Target, a PqqD family protein from Ignicoccus (possibly one domain of it): MLRAEGEVIRVEGNKALLRKGKRKFEMGLGALLLWEAFKEGATVEEVRAQIIALTGMSRDEAERIVHEFVSIGMKSGLIVAPSP

Starting binder, a 125-residue nanobody numbered sequentially along its chain: DVQLVESGGGSVQAGGSLRLSCAASGKTLRRLAVGWFRQAPGKEREGVAAGFFRFDITYYADSVKGRFTVSLDNAENTVYLQMNSLKPEDTALYYCAASDDSAAPPDDPEEYDYWGQGTQVTVSS

Structure prediction before any mutation:
Amino acid sequence: MLRAEGEVIRVEGNKALLRKGKRKFEMGLGALLLWEAFKEGATVEEVRAQIIALTGMSRDEAERIVHEFVSIGMKSGLIVAPSP
Amino acid sequence: DVQLVESGGGSVQAGGSLRLSCAASGKTLRRLAVGWFRQAPGKEREGVAAGFFRFDITYYADSVKGRFTVSLDNAENTVYLQMNSLKPEDTALYYCAASDDSAAPPDDPEEYDYWGQGTQVTVSS
């Protein structure tokens, strides 16, 4: 179970401005969609299924995209795993 | 395996603009974590801006937000740092860096594998 953490400061045009602690991020609307899919907690499998349903992309492509996004999010603090 | 070459540094008066370039060979920057770092005399190297360009995610240090923009020209395999409204405090040696770990934290220089030689930016009042 993974959860999106951070604060959407504003959305301007095709970009969103986010903050997590001292880190400030700008991301496109596609990345924001992925981040928000984890907002209330989700597994990678659940988000992958949502992305396939929304876009029609292959399961393998969705798996790569979600895995890479989660890796970036976890190292940046925008995605967190629950405490043990 | 990756060579990074910065250019575009120089001297400018406060309020001015400069654009730094970082041309890469060896690997496609779009698939790497790419960051700009700077070091002023007597200070530690600090992260300035970074890009995870496959996802259109960019990071900016609080001190440069709203003034600096990082971008990628994928066809030229070149990352840019547009620096506007420059202040004397921005005076530093600016480095382009990249990491094979496409998720490298944007403000941790220890996570970056490849570094350019640096380009000097000097902002006078």

The site spanned a target strand, Arg23 to Gly28, and a neighbouring helix bearing Ile65, Glu68, Phe69, Ile72 and Lys75. The nanobody's CDR2 ran along the strand and reached the helix, while CDR3 met the helix and Arg23. Nothing here was measured: both the structures and the binding effects were computational predictions.

The first mutant changed CDR2 phenylalanine 52 to serine and ranked lower than the starting design. The ring had rested against the target's Ile72, and with serine the complex could not be modelled reliably. A small polar side chain probably left that hydrophobic surface uncovered.

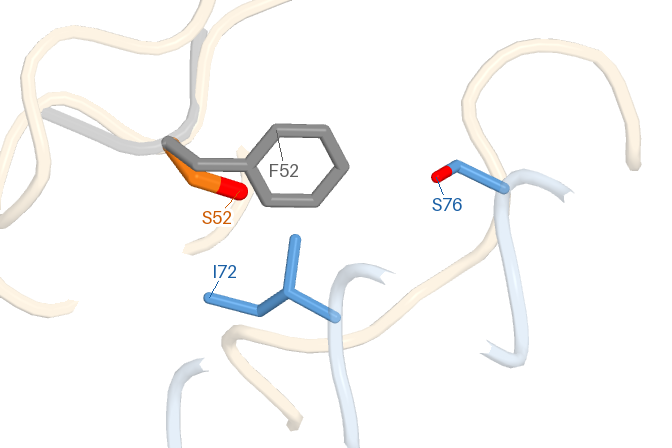
Phenylalanine 52 to serine near target Ile72 and Ser76, with the old side chain gray, the new one orange and target residues blue. In every panel, a dashed line is a polar contact in that particular model; only those that persist from model to model count as bonds in the text.

Changing phenylalanine 52 to tyrosine and arginine 54 to tyrosine raised predicted affinity greatly, and this mutant became the running best. Tyr52 kept an aromatic ring against the target's Ile72. Arg54 had formed a salt bridge with target Glu68 but sat near the like-charged Arg64, whereas Tyr54 only grazed Ile65. Relief of that repulsion may have contributed, though the two substitutions were not separated.

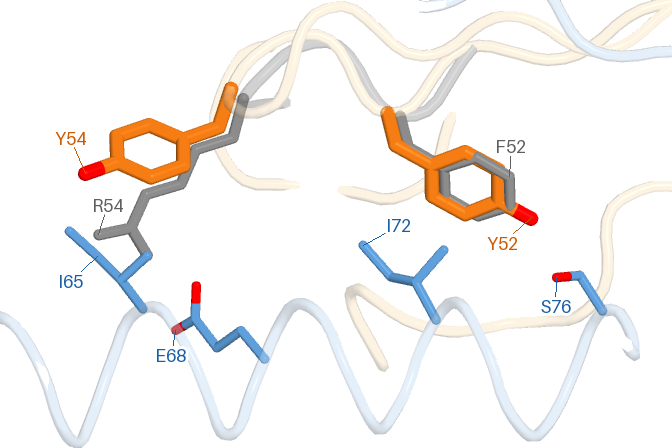
Arginine 54 to tyrosine and phenylalanine 52 to tyrosine, with target Ile65, Glu68, Ile72 and Ser76.

Phenylalanine 55 to aspartate, with CDR3 aspartate 107 to asparagine, ranked far lower and left the binding mode uncertain. Phe55 had nestled among the target's Leu34, Ile65, Glu68, Phe69 and Ile72, a largely nonpolar patch where a carboxylate would be poorly solvated and close to another acid. Asn107 also lacked the charge that had paired with target Arg23.

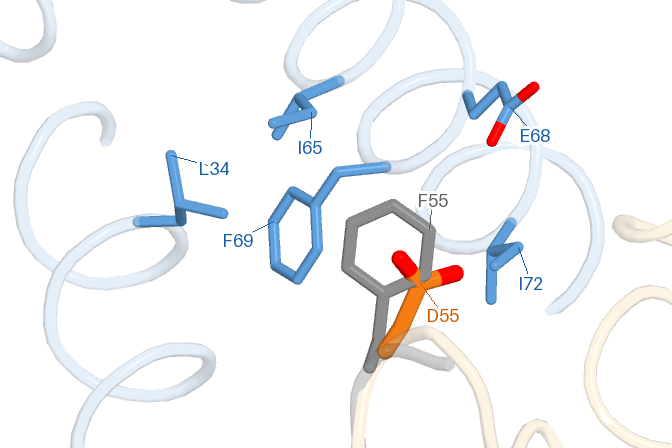
Phenylalanine 55 to aspartate, laid onto the earlier design's pose, with target Leu34, Ile65, Glu68, Phe69 and Ile72.

The modelled interaction got weaker with tyrosine 52 to valine and phenylalanine 55 to tryptophan. Trp55 covered the same target patch and added a hydrogen bond to Glu68, but the short Val52 hardly reached Ile72. Elsewhere, the binder's Ser102 and Glu111 gained polar contacts, while its framework residues Tyr60 and Lys65 lost their packing against the strand.

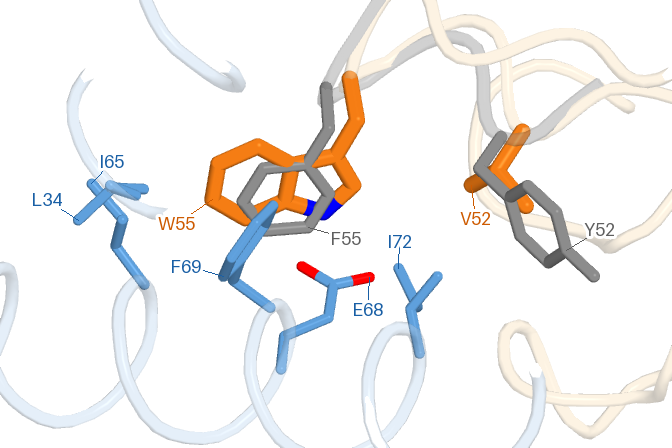
Phenylalanine 55 to tryptophan and tyrosine 52 to valine, with target Leu34, Ile65, Glu68, Phe69 and Ile72.

Tyrosine 52 to phenylalanine, together with tyrosine 59 to arginine, was predicted to destabilize the complex severely. No dependable pose emerged. Phe52 had been compatible with the starting interface, so suspicion fell more on Arg59, which put a positive charge where a ring had lain against the target's Arg23 and Phe25.

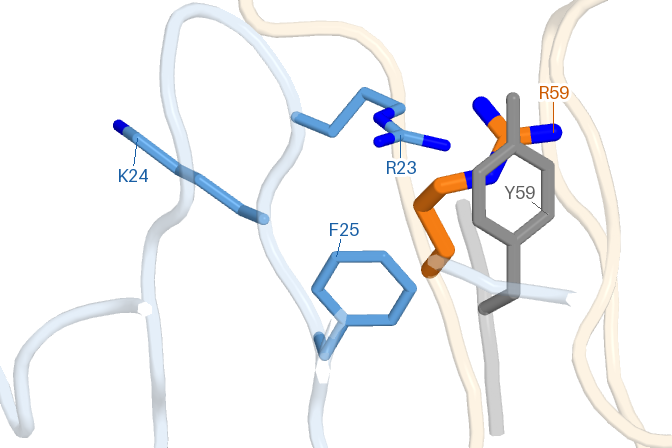
Tyrosine 59 to arginine, with target Arg23, Lys24 and Phe25.

A mutant carrying tyrosine 52 to leucine and tyrosine 59 to proline ranked much lower, with no clear placement on the target. It removed the rings that had met Ile72 on the helix and Arg23 and Phe25 on the strand. Proline may also have distorted the stretch of CDR2 that paired with that strand.

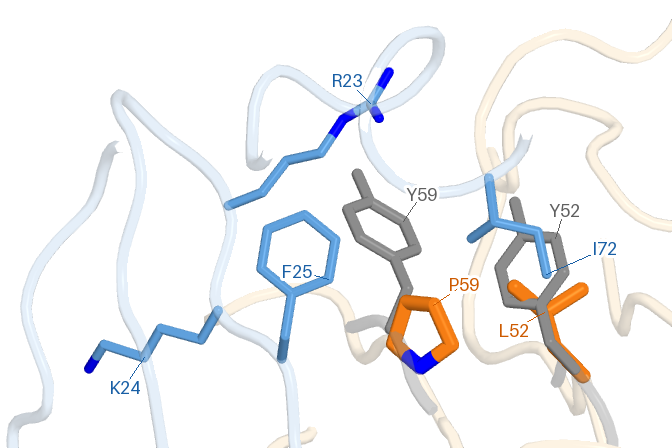
Tyrosine 59 to proline and tyrosine 52 to leucine, with target Arg23, Lys24, Phe25 and Ile72.

Predicted affinity fell sharply for isoleucine 57 to asparagine plus alanine 103 to isoleucine, and the model could not settle on a complex. Ile57 had made hydrophobic contact with the target's Met27, Ala31 and Phe69, unpromising surroundings for an amide. In CDR3, Ala103 had sat against target Ser71 and Ile72, where a branched side chain may not have fitted.

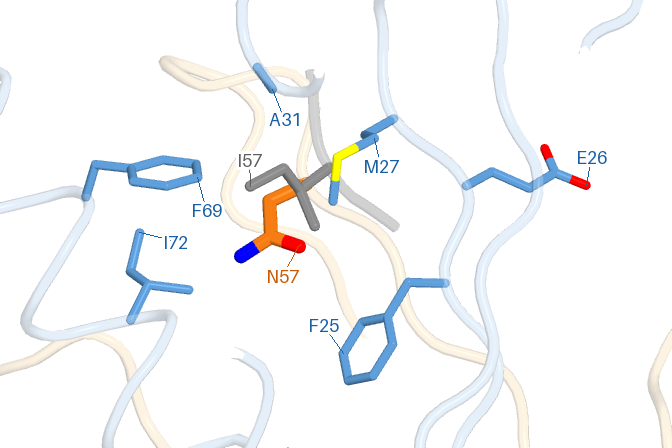
Isoleucine 57 to asparagine, laid onto the earlier design's pose, with target Phe25, Glu26, Met27, Ala31, Phe69 and Ile72.

Aspartate 56 to threonine and proline 106 to alanine were together expected to hurt badly. Asp56 had formed a salt bridge with the target's Lys15 and a backbone hydrogen bond with Gly28, and neutral threonine could not replace the charge. Pro106 had made no consistent target contact, though it may have stiffened CDR3. The mutant's position on the target was unresolved.

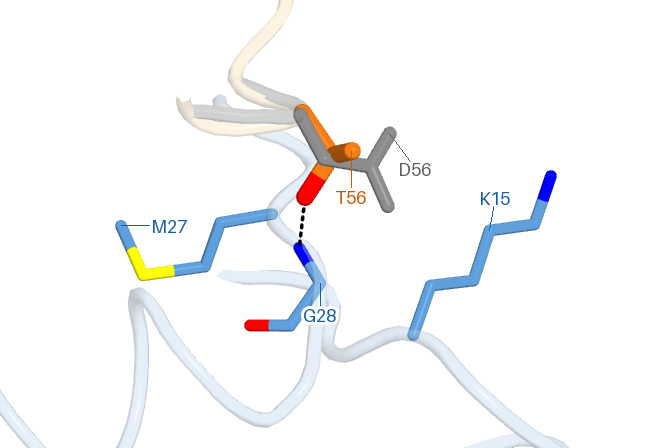
Aspartate 56 to threonine, with target Lys15, Met27 and Gly28.

With CDR1 arginine 31 to leucine and aspartate 107 to glutamate, the design ranked far lower. Arg31 had formed a salt bridge with the target's Glu68, whereas Leu31 made no lasting contact. Glu107 kept the bridge to target Arg23, but the binder's Pro105 came away from Lys75. These losses may have contributed, though they did not clearly explain so large a drop.

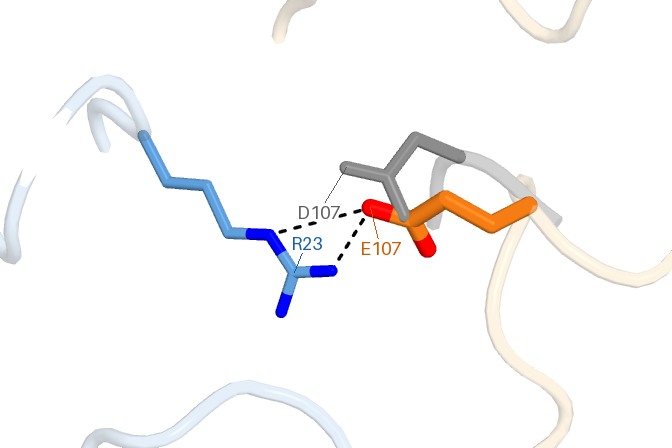
Aspartate 107 to glutamate, with target Arg23.

On its own, phenylalanine 55 to leucine was predicted to stabilize the complex, giving a new running best. Leucine still touched the target's Ile65, Glu68 and Phe69, but no longer Leu34 or Ile72. Target Glu68 exchanged its salt bridge with the binder's Arg31 for a hydrogen bond from Ser102. A smaller hydrophobic side chain perhaps let the loops settle better against the helix.

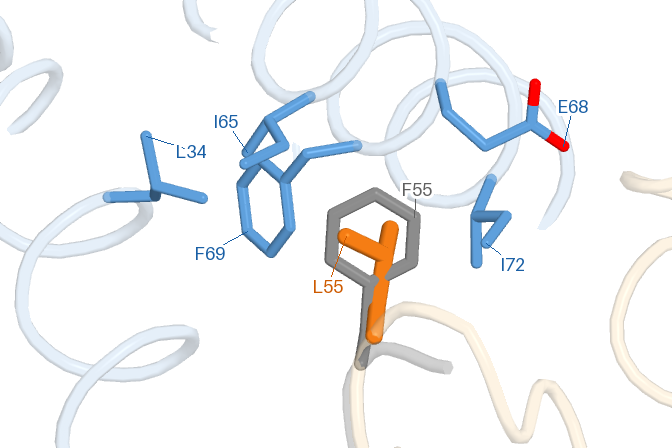
Phenylalanine 55 to leucine, with target Leu34, Ile65, Glu68, Phe69 and Ile72.

Tyrosine 54 to arginine, a reversion, combined with proline 105 to alanine, ranked higher and was carried forward. Tyr54 had by then lain against the target's Ile65 and Glu68; arginine restored the salt bridge to Glu68, along with the closeness to Arg64. Ala105 only brushed target Lys75, which gained a salt bridge from the binder's Glu111, while Ser102 lost its hydrogen bond. The new charge pairs may have outweighed the lost contacts, and repulsion from Arg64 was evidently tolerable.

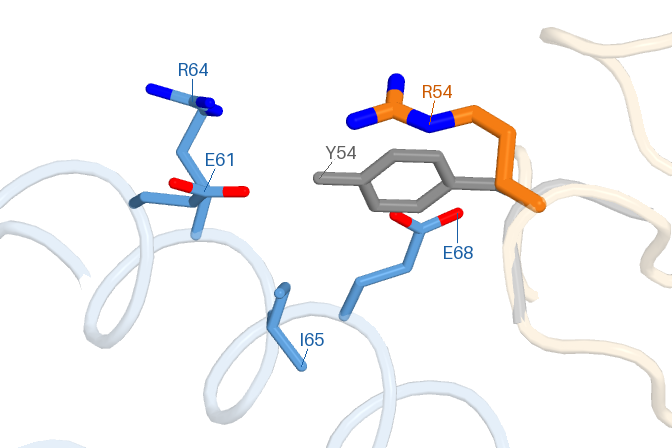
Tyrosine 54 to arginine, with target Glu61, Arg64, Ile65 and Glu68.

The modelled interaction became far weaker with tyrosine 52 to valine and aspartate 56 to proline, and no trustworthy pose remained. Valine gave up the ring against the target's Ile72. Proline had neither a charge for target Lys15 nor a backbone NH, which could have disrupted the hydrogen bonding to Gly28.

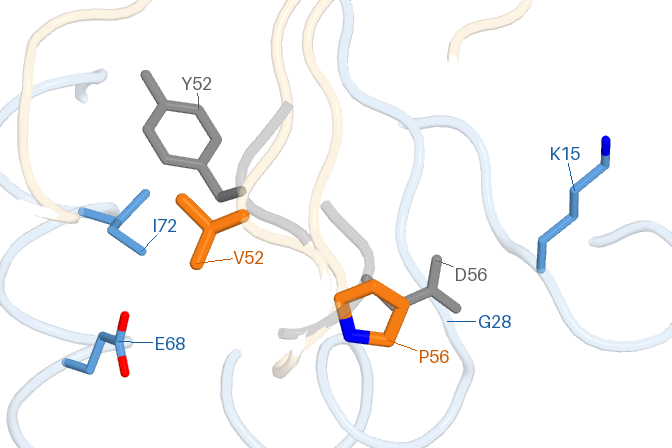
Aspartate 56 to proline and tyrosine 52 to valine, with target Lys15, Gly28, Glu68 and Ile72.

Leucine 55 to tryptophan, paired with glutamate 111 to tyrosine, gave much lower predicted affinity and no well-defined complex. Leu55 had rested on the target's Glu68 and Phe69, and Glu111 had paired with Lys75. Tryptophan had fitted in an earlier mutant, so bulk alone was an incomplete explanation; the missing charge may also have mattered.

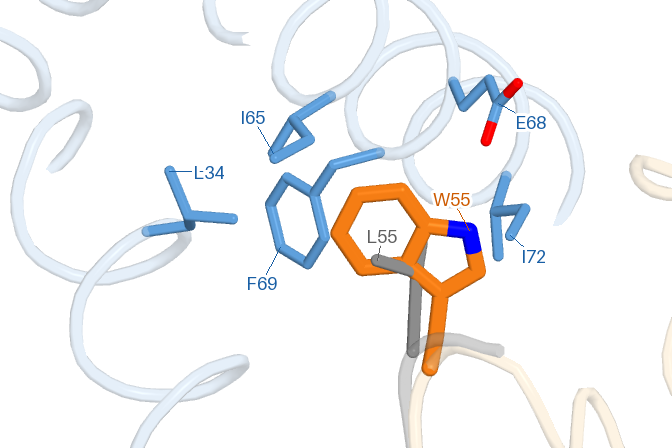
Leucine 55 to tryptophan, with target Leu34, Ile65, Glu68, Phe69 and Ile72.

The single substitution tyrosine 59 to asparagine was expected to hurt greatly. Asn59 still touched the target's Arg23 and Phe25, and added hydrogen bonds to Arg23 and the Lys24 backbone. The binder's Gly47 and Asp62 gained contacts with Arg23 and Lys22 respectively, but Asp107 lost its salt bridge to Arg23. The extra hydrogen bonds apparently could not make up for the ring and that bridge.

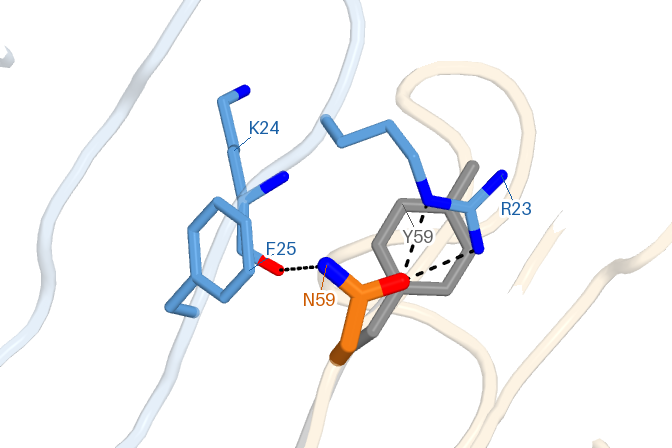
Tyrosine 59 to asparagine, with target Arg23, Lys24 and Phe25.

Serine 99 to alanine with aspartate 100 to arginine strengthened the modelled interaction, and this mutant became the running best. Neither CDR3 position made regular contact with the target before or after, so the effect was probably indirect, through the loop's shape or charge. The binder's Ser102 now lay against Glu68 and its Pro106 against Arg23 and Ser76, while Asp101 lost a salt bridge with Lys75.

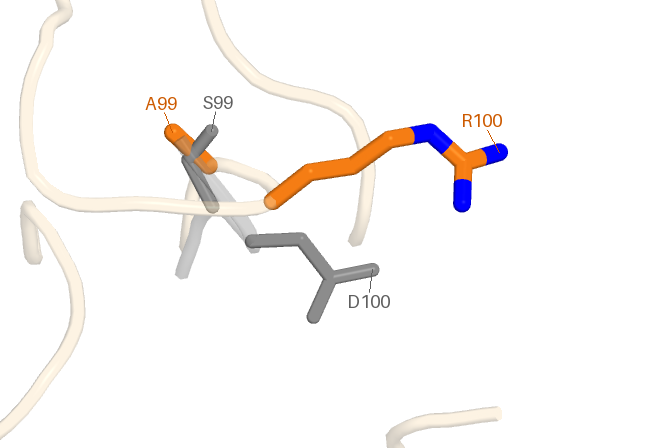
Serine 99 to alanine and aspartate 100 to arginine, with no target residue close enough to be drawn.

Tyrosine 52 to isoleucine ranked far lower and could not be placed on the target with confidence. Tyrosine had covered the target's Ile72, and the failure of a branched aliphatic replacement suggested that a ring's reach and flat face mattered beyond hydrophobicity.

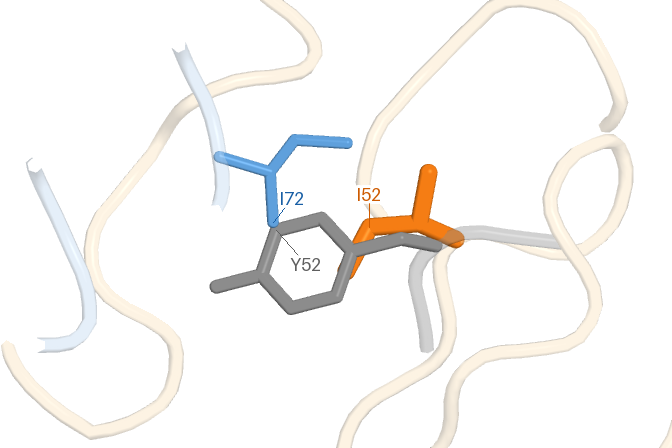
Tyrosine 52 to isoleucine, with target Ile72.

The best design overall ranked far higher than the start and had a confidently predicted interface. It carried phenylalanine 52 to tyrosine, phenylalanine 55 to leucine, serine 99 to alanine, aspartate 100 to arginine and proline 105 to alanine, with the original arginine back at position 54.

Its sequence: DVQLVESGGGSVQAGGSLRLSCAASGKTLRRLAVGWFRQAPGKEREGVAAGYFRLDITYYADSVKGRFTVSLDNAENTVYLQMNSLKPEDTALYYCAAARDSAAAPDDPEEYDYWGQGTQVTVSS

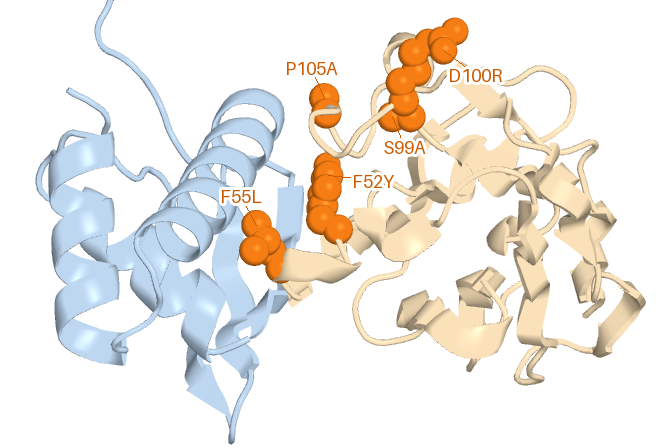
The whole final complex, with the target pale blue, the binder pale orange and side chains that differ from the start as orange spheres.

Against this target, the predictions favored a hydrophobic CDR2 core: an aromatic residue at 52 against Ile72, leucine at 55 against Glu68, Phe69 and Ile72, and tyrosine at 59 against Arg23 and Phe25. Single substitutions supported these three choices. Ile57, beside target Ala31 and Phe69, completed that core, and the binder's Asp56, Thr58 and Tyr60 made backbone hydrogen bonds to the target strand.

Around the core, the favored design matched charges, pairing binder Arg54 with Glu68, Asp56 with Lys15, Asp62 with Lys24, Lys65 with Glu26, Asp107 with Arg23 and Glu111 with Lys75, though none was tested alone. The predictions argued against non-aromatic residues at 52 and against replacing Tyr59. On weaker evidence from paired substitutions, they also disfavored polar side chains at 55 or 57, tryptophan at 55, proline at 56 or 59, bulk at 103, and removing the acids at 56, 107 and 111.